# Designing a minibinder against RecX

The target is the regulatory protein RecX from an unclassified Porticoccaceae bacterium, or possibly one domain of it: MNESRLSRDAVAGAKSDSDRSPTHASLRIAAMNLLARREHSRAELAEKLGRKLSGQGDYAELLNEVLDRLSEDGLQCDRRFTEAFLRSRCNKGQGPRRIIQELGRCGVESALVNEVLSNSEIDWYEQARLVAIKKYGEEPPKDMRDRARRMRFLQYRGFQADQIGQAIESA

The starting design is a 65-residue minibinder: ESRFKKMRKQFIKKFKEFAIELESASESGSESIRKLKKQYEAFLEAFKKFLEKRAAADDDDDDDE

Here is the predicted structure of the unmutated complex.
């Protein structure tokens, strides 16, 4: 009976906010606040919202319903997240291997990650060169020890061996 | 940017207002509910465009939250 449910909900509504169970609306508001700050992957939202639900019981079904609706409304999109993440990390001098690894940690499917990287048309050889020049200047390595140091830096940034080799020889 | 931060706050405030009104309107006539849902759908479209504009500007200053 809808009327008895509304009456019972009105009585429950007299409780303080700390005693309230999460609702679709409250989780959706929390999710929209996060998305308004930046793009999030589905898994990222699930984790952050799940932390807010810790100790309040099992709300996995409610959480999935909220996340499904956000995706249907176009407010959350793993592709858009991946594109934004790729652009941001590339601008910070990260190489493709590290970006792929971090996107995987965000729960983005590997097929989608590979598609977005492929479609981006980023010249990773040029990116590695620019990162090397920013760090070490245009002068070539002084000796083999300096060359090894530069290789480790670019490897840490997530560039691949052929990208690193060309970046150091061109520098 | 402070422009995006201000706009974000305005959108969230308006969303909370819609959530309250939608719950209250469930006790009203069907035309009142239909009008409010139409307004809410238009609001969601504006918010989606804000998110797309923010993503294109690469203005993400809060990765930890």
């Amino acid at each position: 009976m809808n009327e008895s449910r509304l009456s019972r909900d009105a009585v429950a509504g007299a409780k303080s906010d700390s005693d309230r169970s999460p609702t679709h609306a409250s989780l959706r508001i929390a999710a929209m606040n996060l998305l308004a700050r930046r793009e999030h992957s589905r898994a990222e939202l699930a984790e952050k919202l799940g932390r807010k639900l810790s100790g309040q019981g099992d709300y996995a079904e409610l959480l999935n319903e909220v996340l499904d609706r956000l995706s249907e409304d176009g407010l959350q999109c793993d592709r858009r997240f991946t594109e934004a993440f790729l652009r941001s990390r590339c601008n910070k001098g990260q190489g493709p291997r590290r970006i792929i690894q971090e996107l995987g940690r965000c729960g983005v499917e590997s097929a989608l990650v590979n598609e977005v990287l492929s479609n981006s048309e980023i010249d990773w050889y040029e990116q590695a060169r620019l990162v090397a020049i920013k760090k070490y200047g245009e002068e070539p390595p002084k000796d083999m020890r300096d060359r090894a140091r530069r290789m480790r830096f670019l490897q840490y940034r997530g560039f691949q061996a052929d990208q690193i080799g060309q970046a150091i020889e061109s520098a | 940017e402070s422009r995006f931060k201000k706009m974000r706050k305005q959108f969230i405030k308006k969303f909370k207002e819609f959530a309250i009104e939608l719950e209250s309107a469930s006790e009203s006539g069907s035309e009142s509910i239909r009008k409010l849902k139409k307004q809410y759908e238009a609001f969601l479209e504006a918010f989606k465009k804000f998110l797309e504009k923010r993503a294109a500007a690469d203005d993400d200053d809060d990765d930890d939250e």

The site centers on a target helix that includes Arg28, Ile29, Met32, Leu35, Ala36 and Arg37. Nearby lie the loop residues Arg38, Glu39 and Leu75, and a helical stretch bearing Ala84, Arg87 and Ser88. The binder has two helices and an acidic tail, and at the outset the model cannot place it reliably.

All structures and effects here come from a structural model, so they are predictions that no experiment has checked. Each trial changes the parent, meaning the best design so far.

## Trial 1: E65A

What does E65A, at the tip of the binder's tail, do?

Result: It is predicted to leave the stability of the complex unchanged, and the parent stays. The binder's position is uncertain with either residue, so there are no contacts to interpret.

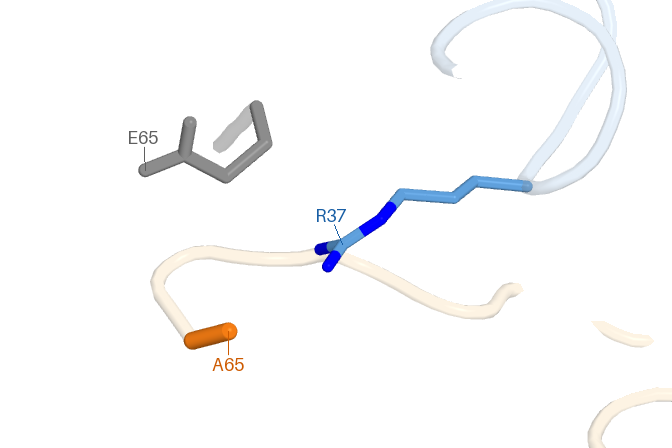
E65A near target Arg37, with the old side chain in gray, the new one in orange and target residues in blue. These views use one predicted model apiece and draw its polar contacts as dashes; the text counts only contacts that most of the models share.

## Trial 2: D62E

How does D62E, which lengthens an acid in the tail, fare?

Result: Predicted stability is about the same, so the change is dropped. The charge is conserved, and the binder still has no dependable placement.

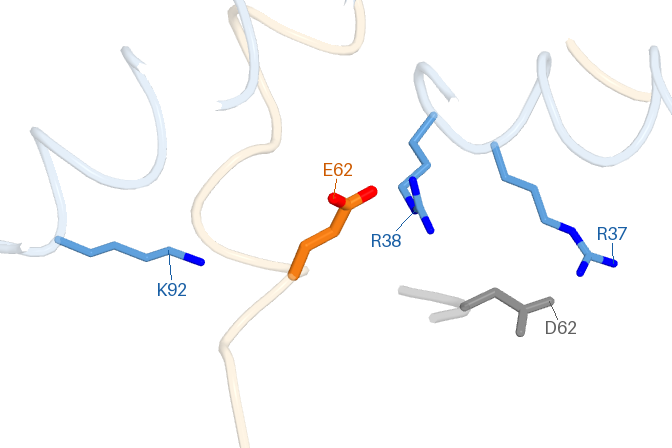
D62E with target Arg37, Arg38 and Lys92.

## Trial 3: K16E/D58N

What follows from K16E in the first helix together with D58N in the tail?

Result: The pair is predicted to stabilize the complex and is carried forward. The binder now has a defined pose, in which its Asn58 lies against target Arg87 and hydrogen-bonds to it, as an amide oxygen readily can. Binder Glu16 makes no lasting contact, but it could act indirectly, so neither change can claim the credit.

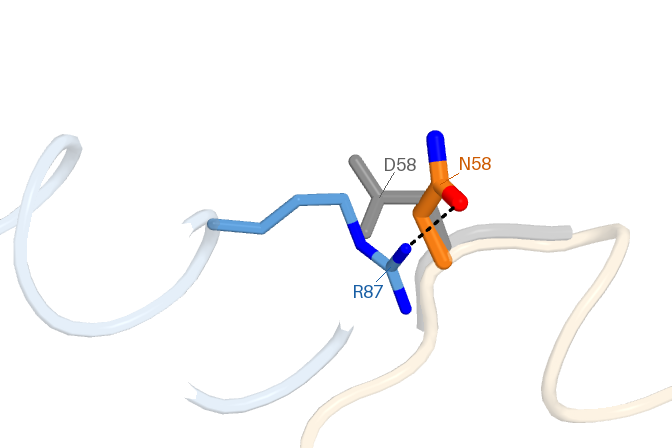
D58N with target Arg87.

## Trial 4: S26M/L36V/F47I

What happens with S26M in the first helix and L36V/F47I in the second?

Result: These changes are predicted to destabilize the complex greatly, and the parent stays. The pose becomes uncertain again. Binder Ser26 and Leu36 have no regular target contacts in the parent, whereas its Phe47 rests on target Met32, Leu35, Ala36 and Leu75. Isoleucine may cover that nonpolar patch less well than a broad ring, though the other two changes could also contribute.

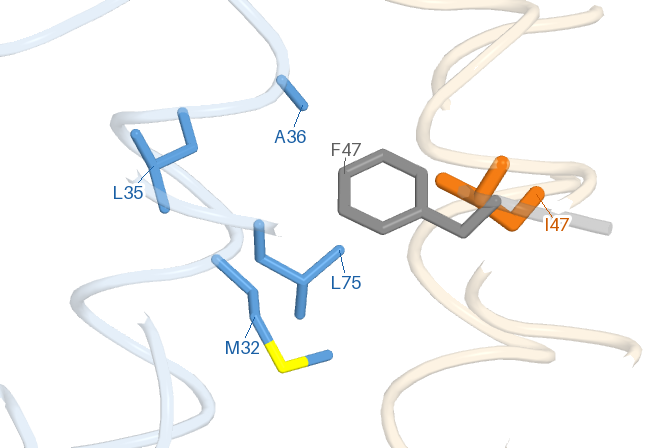
F47I with target Met32, Leu35, Ala36 and Leu75.

## Trial 5: A19E

What is the effect of A19E in the first helix?

Result: The predicted effect is neutral, and the change is not kept. Binder Ala19 only grazes target Ile29, while Glu19 forms a salt bridge with target Arg28. The pose shifts, bringing binder Ile12 and Phe15 into new contacts but separating binder Leu51 from target Leu75, and binder Arg54 from target Leu35 and Arg38. Gains and losses appear to cancel.

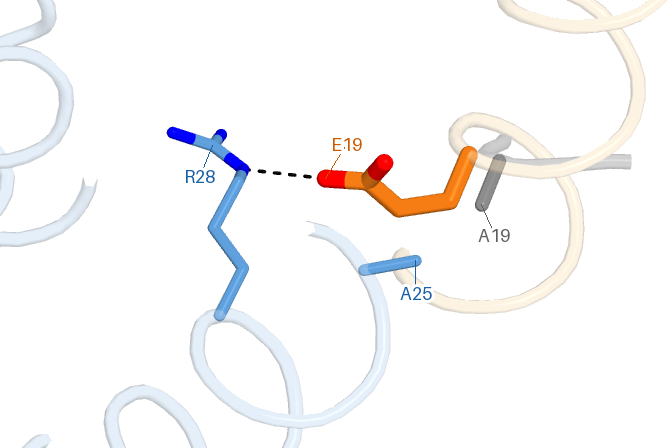
A19E with target Ala25 and Arg28.

## Trial 6: L44E

How does the complex respond to L44E in the second helix?

Result: This change is predicted to stabilize it greatly, and the design becomes the parent. Binder Leu44 touches target Met32 and Leu75. Glutamate keeps the Met32 contact and adds a salt bridge to target Arg28, despite sitting near the like-charged target Asp73. It probably suits this border between nonpolar and charged surface because it has both a carbon stem and a charged tip.

Elsewhere, binder Tyr40 trades a hydrogen bond to target Arg28 for contact with Ile29, and binder Asp60 forms a salt bridge with target Arg87.

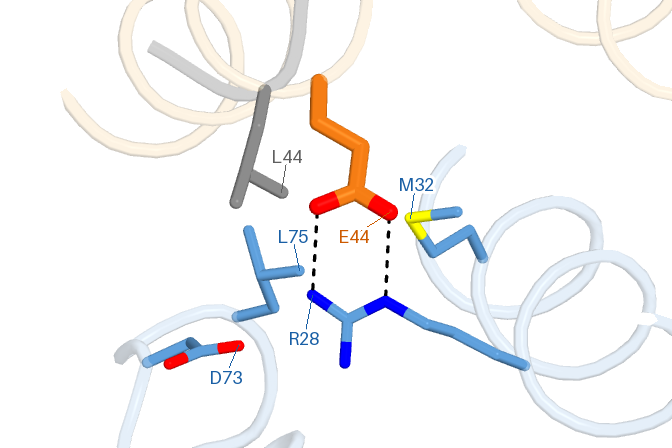
L44E with target Arg28, Met32, Asp73 and Leu75.

## Trial 7: D62P

What does D62P do in the tail?

Result: Proline is predicted to stabilize the complex and is retained. Binder Asp62 merely brushes target Arg37 and Arg38. Pro62 nestles against target Ala84, Phe85 and Ser88, and its backbone hydrogen-bonds to Arg38. A small nonpolar residue may settle here more easily than an acid. Binder Arg8 also gains a hydrogen bond to the backbone of target Arg37, while binder Asp60 gives up its salt bridge and meets target Arg38 and Glu39.

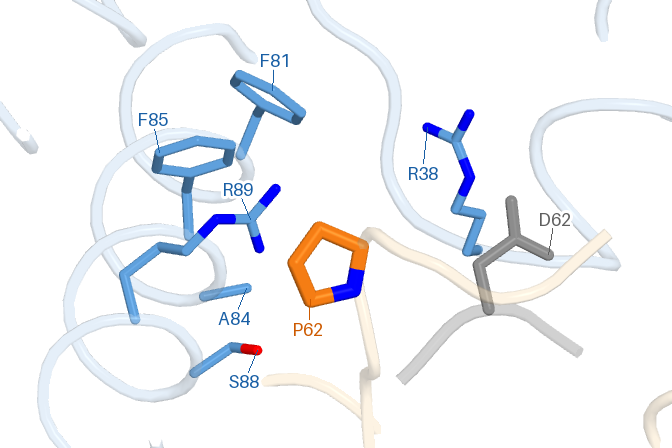
D62P with target Arg38, Phe81, Ala84, Phe85, Ser88 and Arg89.

## Trial 8: E17K/D60E/E65D

What comes of E17K in the first helix combined with D60E/E65D in the tail?

Result: A large destabilization is predicted, so the parent stays. Binder Glu60 lacks the hydrogen bonds that Asp60 makes with target Glu39 and Arg87, yet remains near Glu39's negative charge. Binder Asp65 keeps a salt bridge to target Lys48 and adds one to Arg38. Binder position 17 has no steady contact in either form. This trial cannot single out the cause.

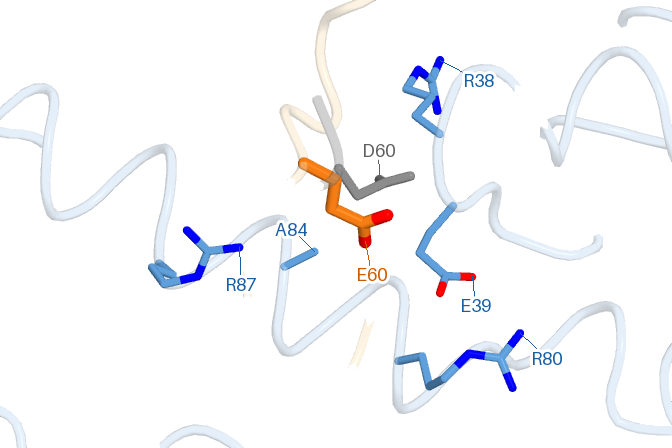
D60E with target Arg38, Glu39, Arg80, Ala84 and Arg87.

## Trial 9: D60E/D61E

What if D60E/D61E lengthens two neighboring acids in the tail?

Result: The pair is predicted to destabilize the complex and is discarded. Binder Glu60 only skims target Asn91, while binder Glu61 takes over the contacts with target Arg38 and the Glu39 backbone. Binder Pro62 loses its hold on target Arg38 and Phe85, suggesting that the tail fits less well.

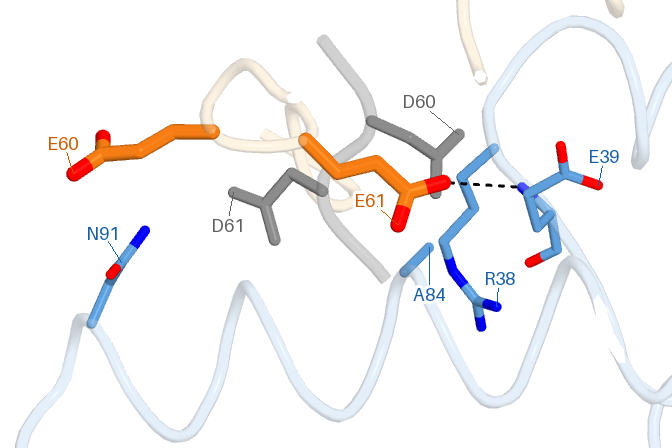
D60E/D61E with target Arg38, Glu39, Ala84 and Asn91.

## Trial 10: R8E

How does R8E, a charge reversal in the first helix, turn out?

Result: It is predicted to destabilize the complex greatly, and Arg8 is kept. Both side chains lie against target Ala36 and Arg37, but only arginine hydrogen-bonds to the Arg37 backbone. Binder Leu22 and Glu44 also lose contact with target Ala25 and Leu75, respectively. An acid might seem well suited beside Arg37, and these contacts do not fully explain so large a loss.

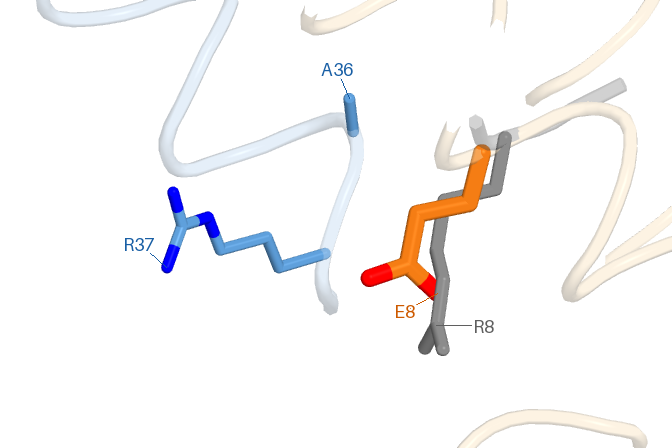
R8E with target Ala36 and Arg37.

## Trial 11: S26R

What does S26R do toward the end of the first helix?

Result: No appreciable change in stability is predicted, and the parent stays. Binder Ser26 has no consistent partner, and the longer arginine only just reaches target Ser21 and Thr23. The position seems peripheral.

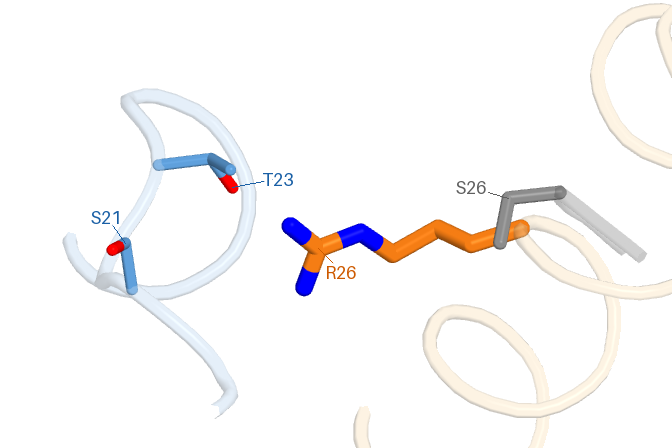
S26R with target Ser21 and Thr23.

## Trial 12: E44W/R54K

How does E44W/R54K, in the second helix, affect the complex?

Result: It is predicted to destabilize the complex severely and is not kept. The binder can no longer be placed with confidence. Tryptophan cannot reproduce binder Glu44's salt bridge to target Arg28. Binder Arg54 hydrogen-bonds to the backbones of target Leu35 and Ala36 and pairs with Glu39, a network that lysine's single amino group would struggle to match. Either change, or both, could be responsible.

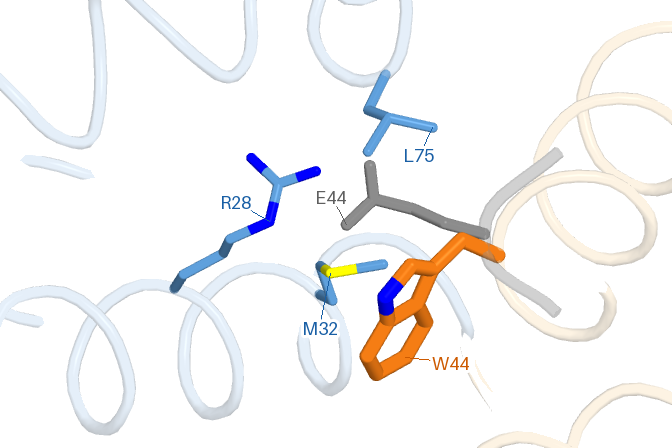
E44W with target Arg28, Met32 and Leu75.

## Trial 13: S26R/D60E

What happens when two earlier changes meet in S26R/D60E?

Result: Predicted stability holds about level, and the parent stays. Binder Arg26 hydrogen-bonds to the backbone of target Ser21. Binder Glu60 still touches target Ala84 but loses aspartate's hydrogen bonds, so D60E alone probably does not explain trials 8 and 9. Binder Arg8 also loses its hydrogen bond, which suggests that this bond is not the whole story in trial 10.

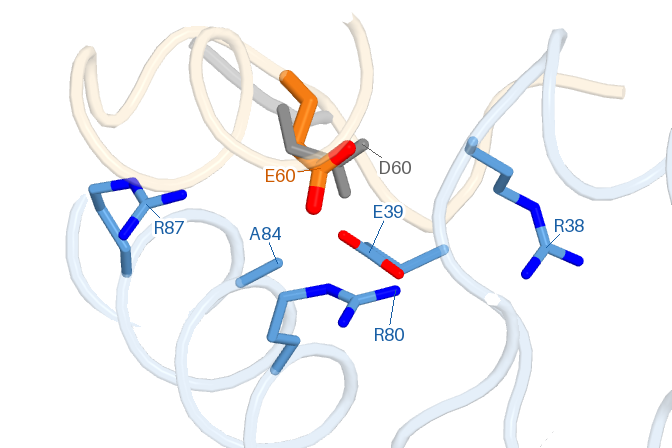
D60E with target Arg38, Glu39, Arg80, Ala84 and Arg87.

## Trial 14: F50M

What is the outcome of F50M in the second helix?

Result: Methionine is predicted to destabilize the complex, so Phe50 remains. The ring makes only glancing contact with target Ala36, and methionine makes none that lasts. Binder Leu22 and Glu44 again lose their contacts with target Ala25 and Leu75, so the ring may help indirectly by supporting the binder's helices.

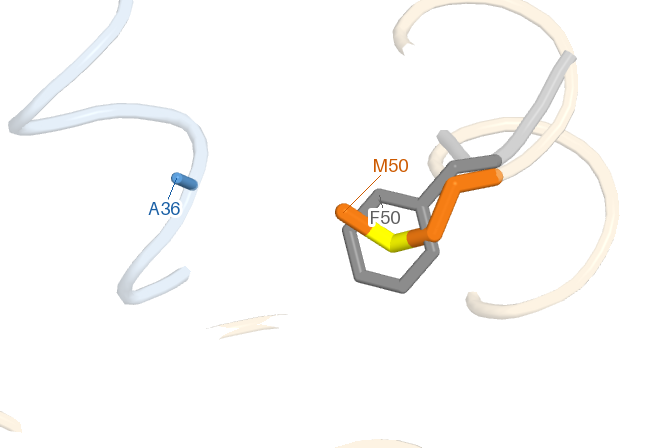
F50M with target Ala36.

## Trial 15: Y40L/K48V/P62A

How do Y40L/K48V in the second helix and P62A in the tail fare together?

Result: The trio is predicted to stabilize the complex and is carried forward. Binder Leu40 keeps tyrosine's contact with target Ile29 but not Met32. Binder Val48 gives up lysine's hydrogen bond to the target Asp73 backbone and stays against Leu75, a natural partner for a nonpolar side chain. Binder Ala62 rests on target Arg38, without proline's other contacts. The pose shifts, restoring the salt bridge from binder Asp60 to target Arg87. No change is isolated, so the gain belongs to the set.

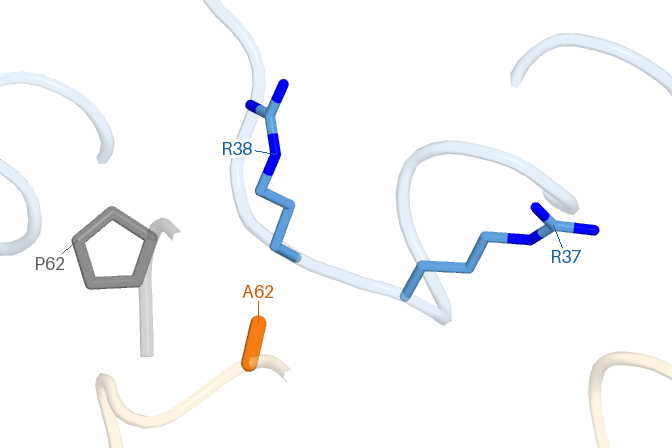
P62A with target Arg37 and Arg38.

## Trial 16: D60E

What does D60E do on its own in this parent?

Result: It is predicted neither to stabilize nor to destabilize the complex, and the parent stays. Binder Asp60 touches target Ala84 and pairs with Arg87, whereas Glu60 has no persistent contact. That salt bridge therefore seems dispensable.

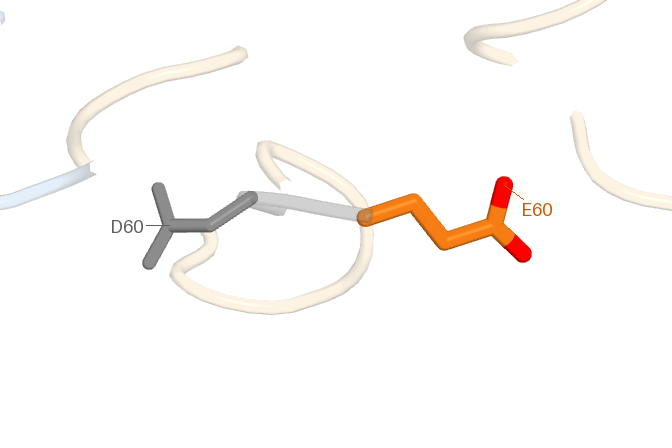
D60E, with no target residue close enough to be drawn.

## What RecX wants from a binder

The best design comes from trial 15 and carries K16E/Y40L/L44E/K48V/D58N/D62A. Its interface is modelled with confidence, and its complex is predicted to be far more stable than that of the start.

Its sequence is: ESRFKKMRKQFIKKFEEFAIELESASESGSESIRKLKKQLEAFEEAFVKFLEKRAAANDDDADDE

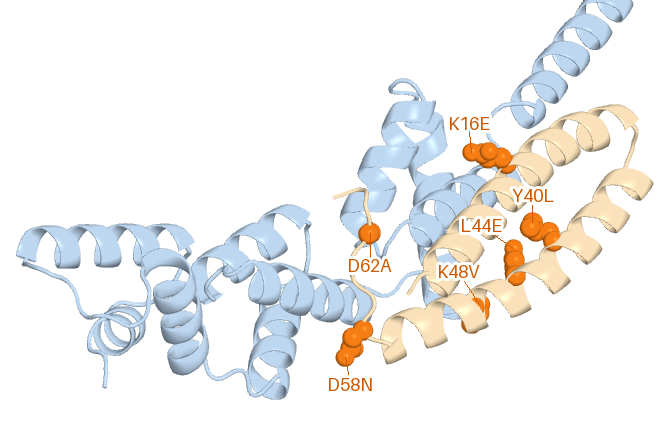
The final complex, with the target in pale blue, the binder in pale orange and side chains that differ from the start as orange spheres.

The predictions favor a nonpolar core. Binder Phe47 covers target Met32, Leu35, Ala36 and Leu75, supported by binder Phe15 against Met32, Leu40 against Ile29, and Val48 and Leu51 against Leu75.

Around that core, they favor specific polar partners. Glutamate at binder position 44, facing target Arg28, gives the largest predicted gain from a single change. Binder Arg54 engages target Glu39 and the backbone of Leu35 and Ala36, while binder Asn58 meets target Arg87. Small, uncharged residues appear to suit binder position 62, and positions 26 and 60 tolerate some variation.

The predictions argue against an acid at binder position 8 and methionine at position 50. Replacing binder Phe47, Glu44 or Arg54 also looks risky, although each was replaced only alongside other changes. A new salt bridge is not favored for its own sake, since it may cost contacts elsewhere.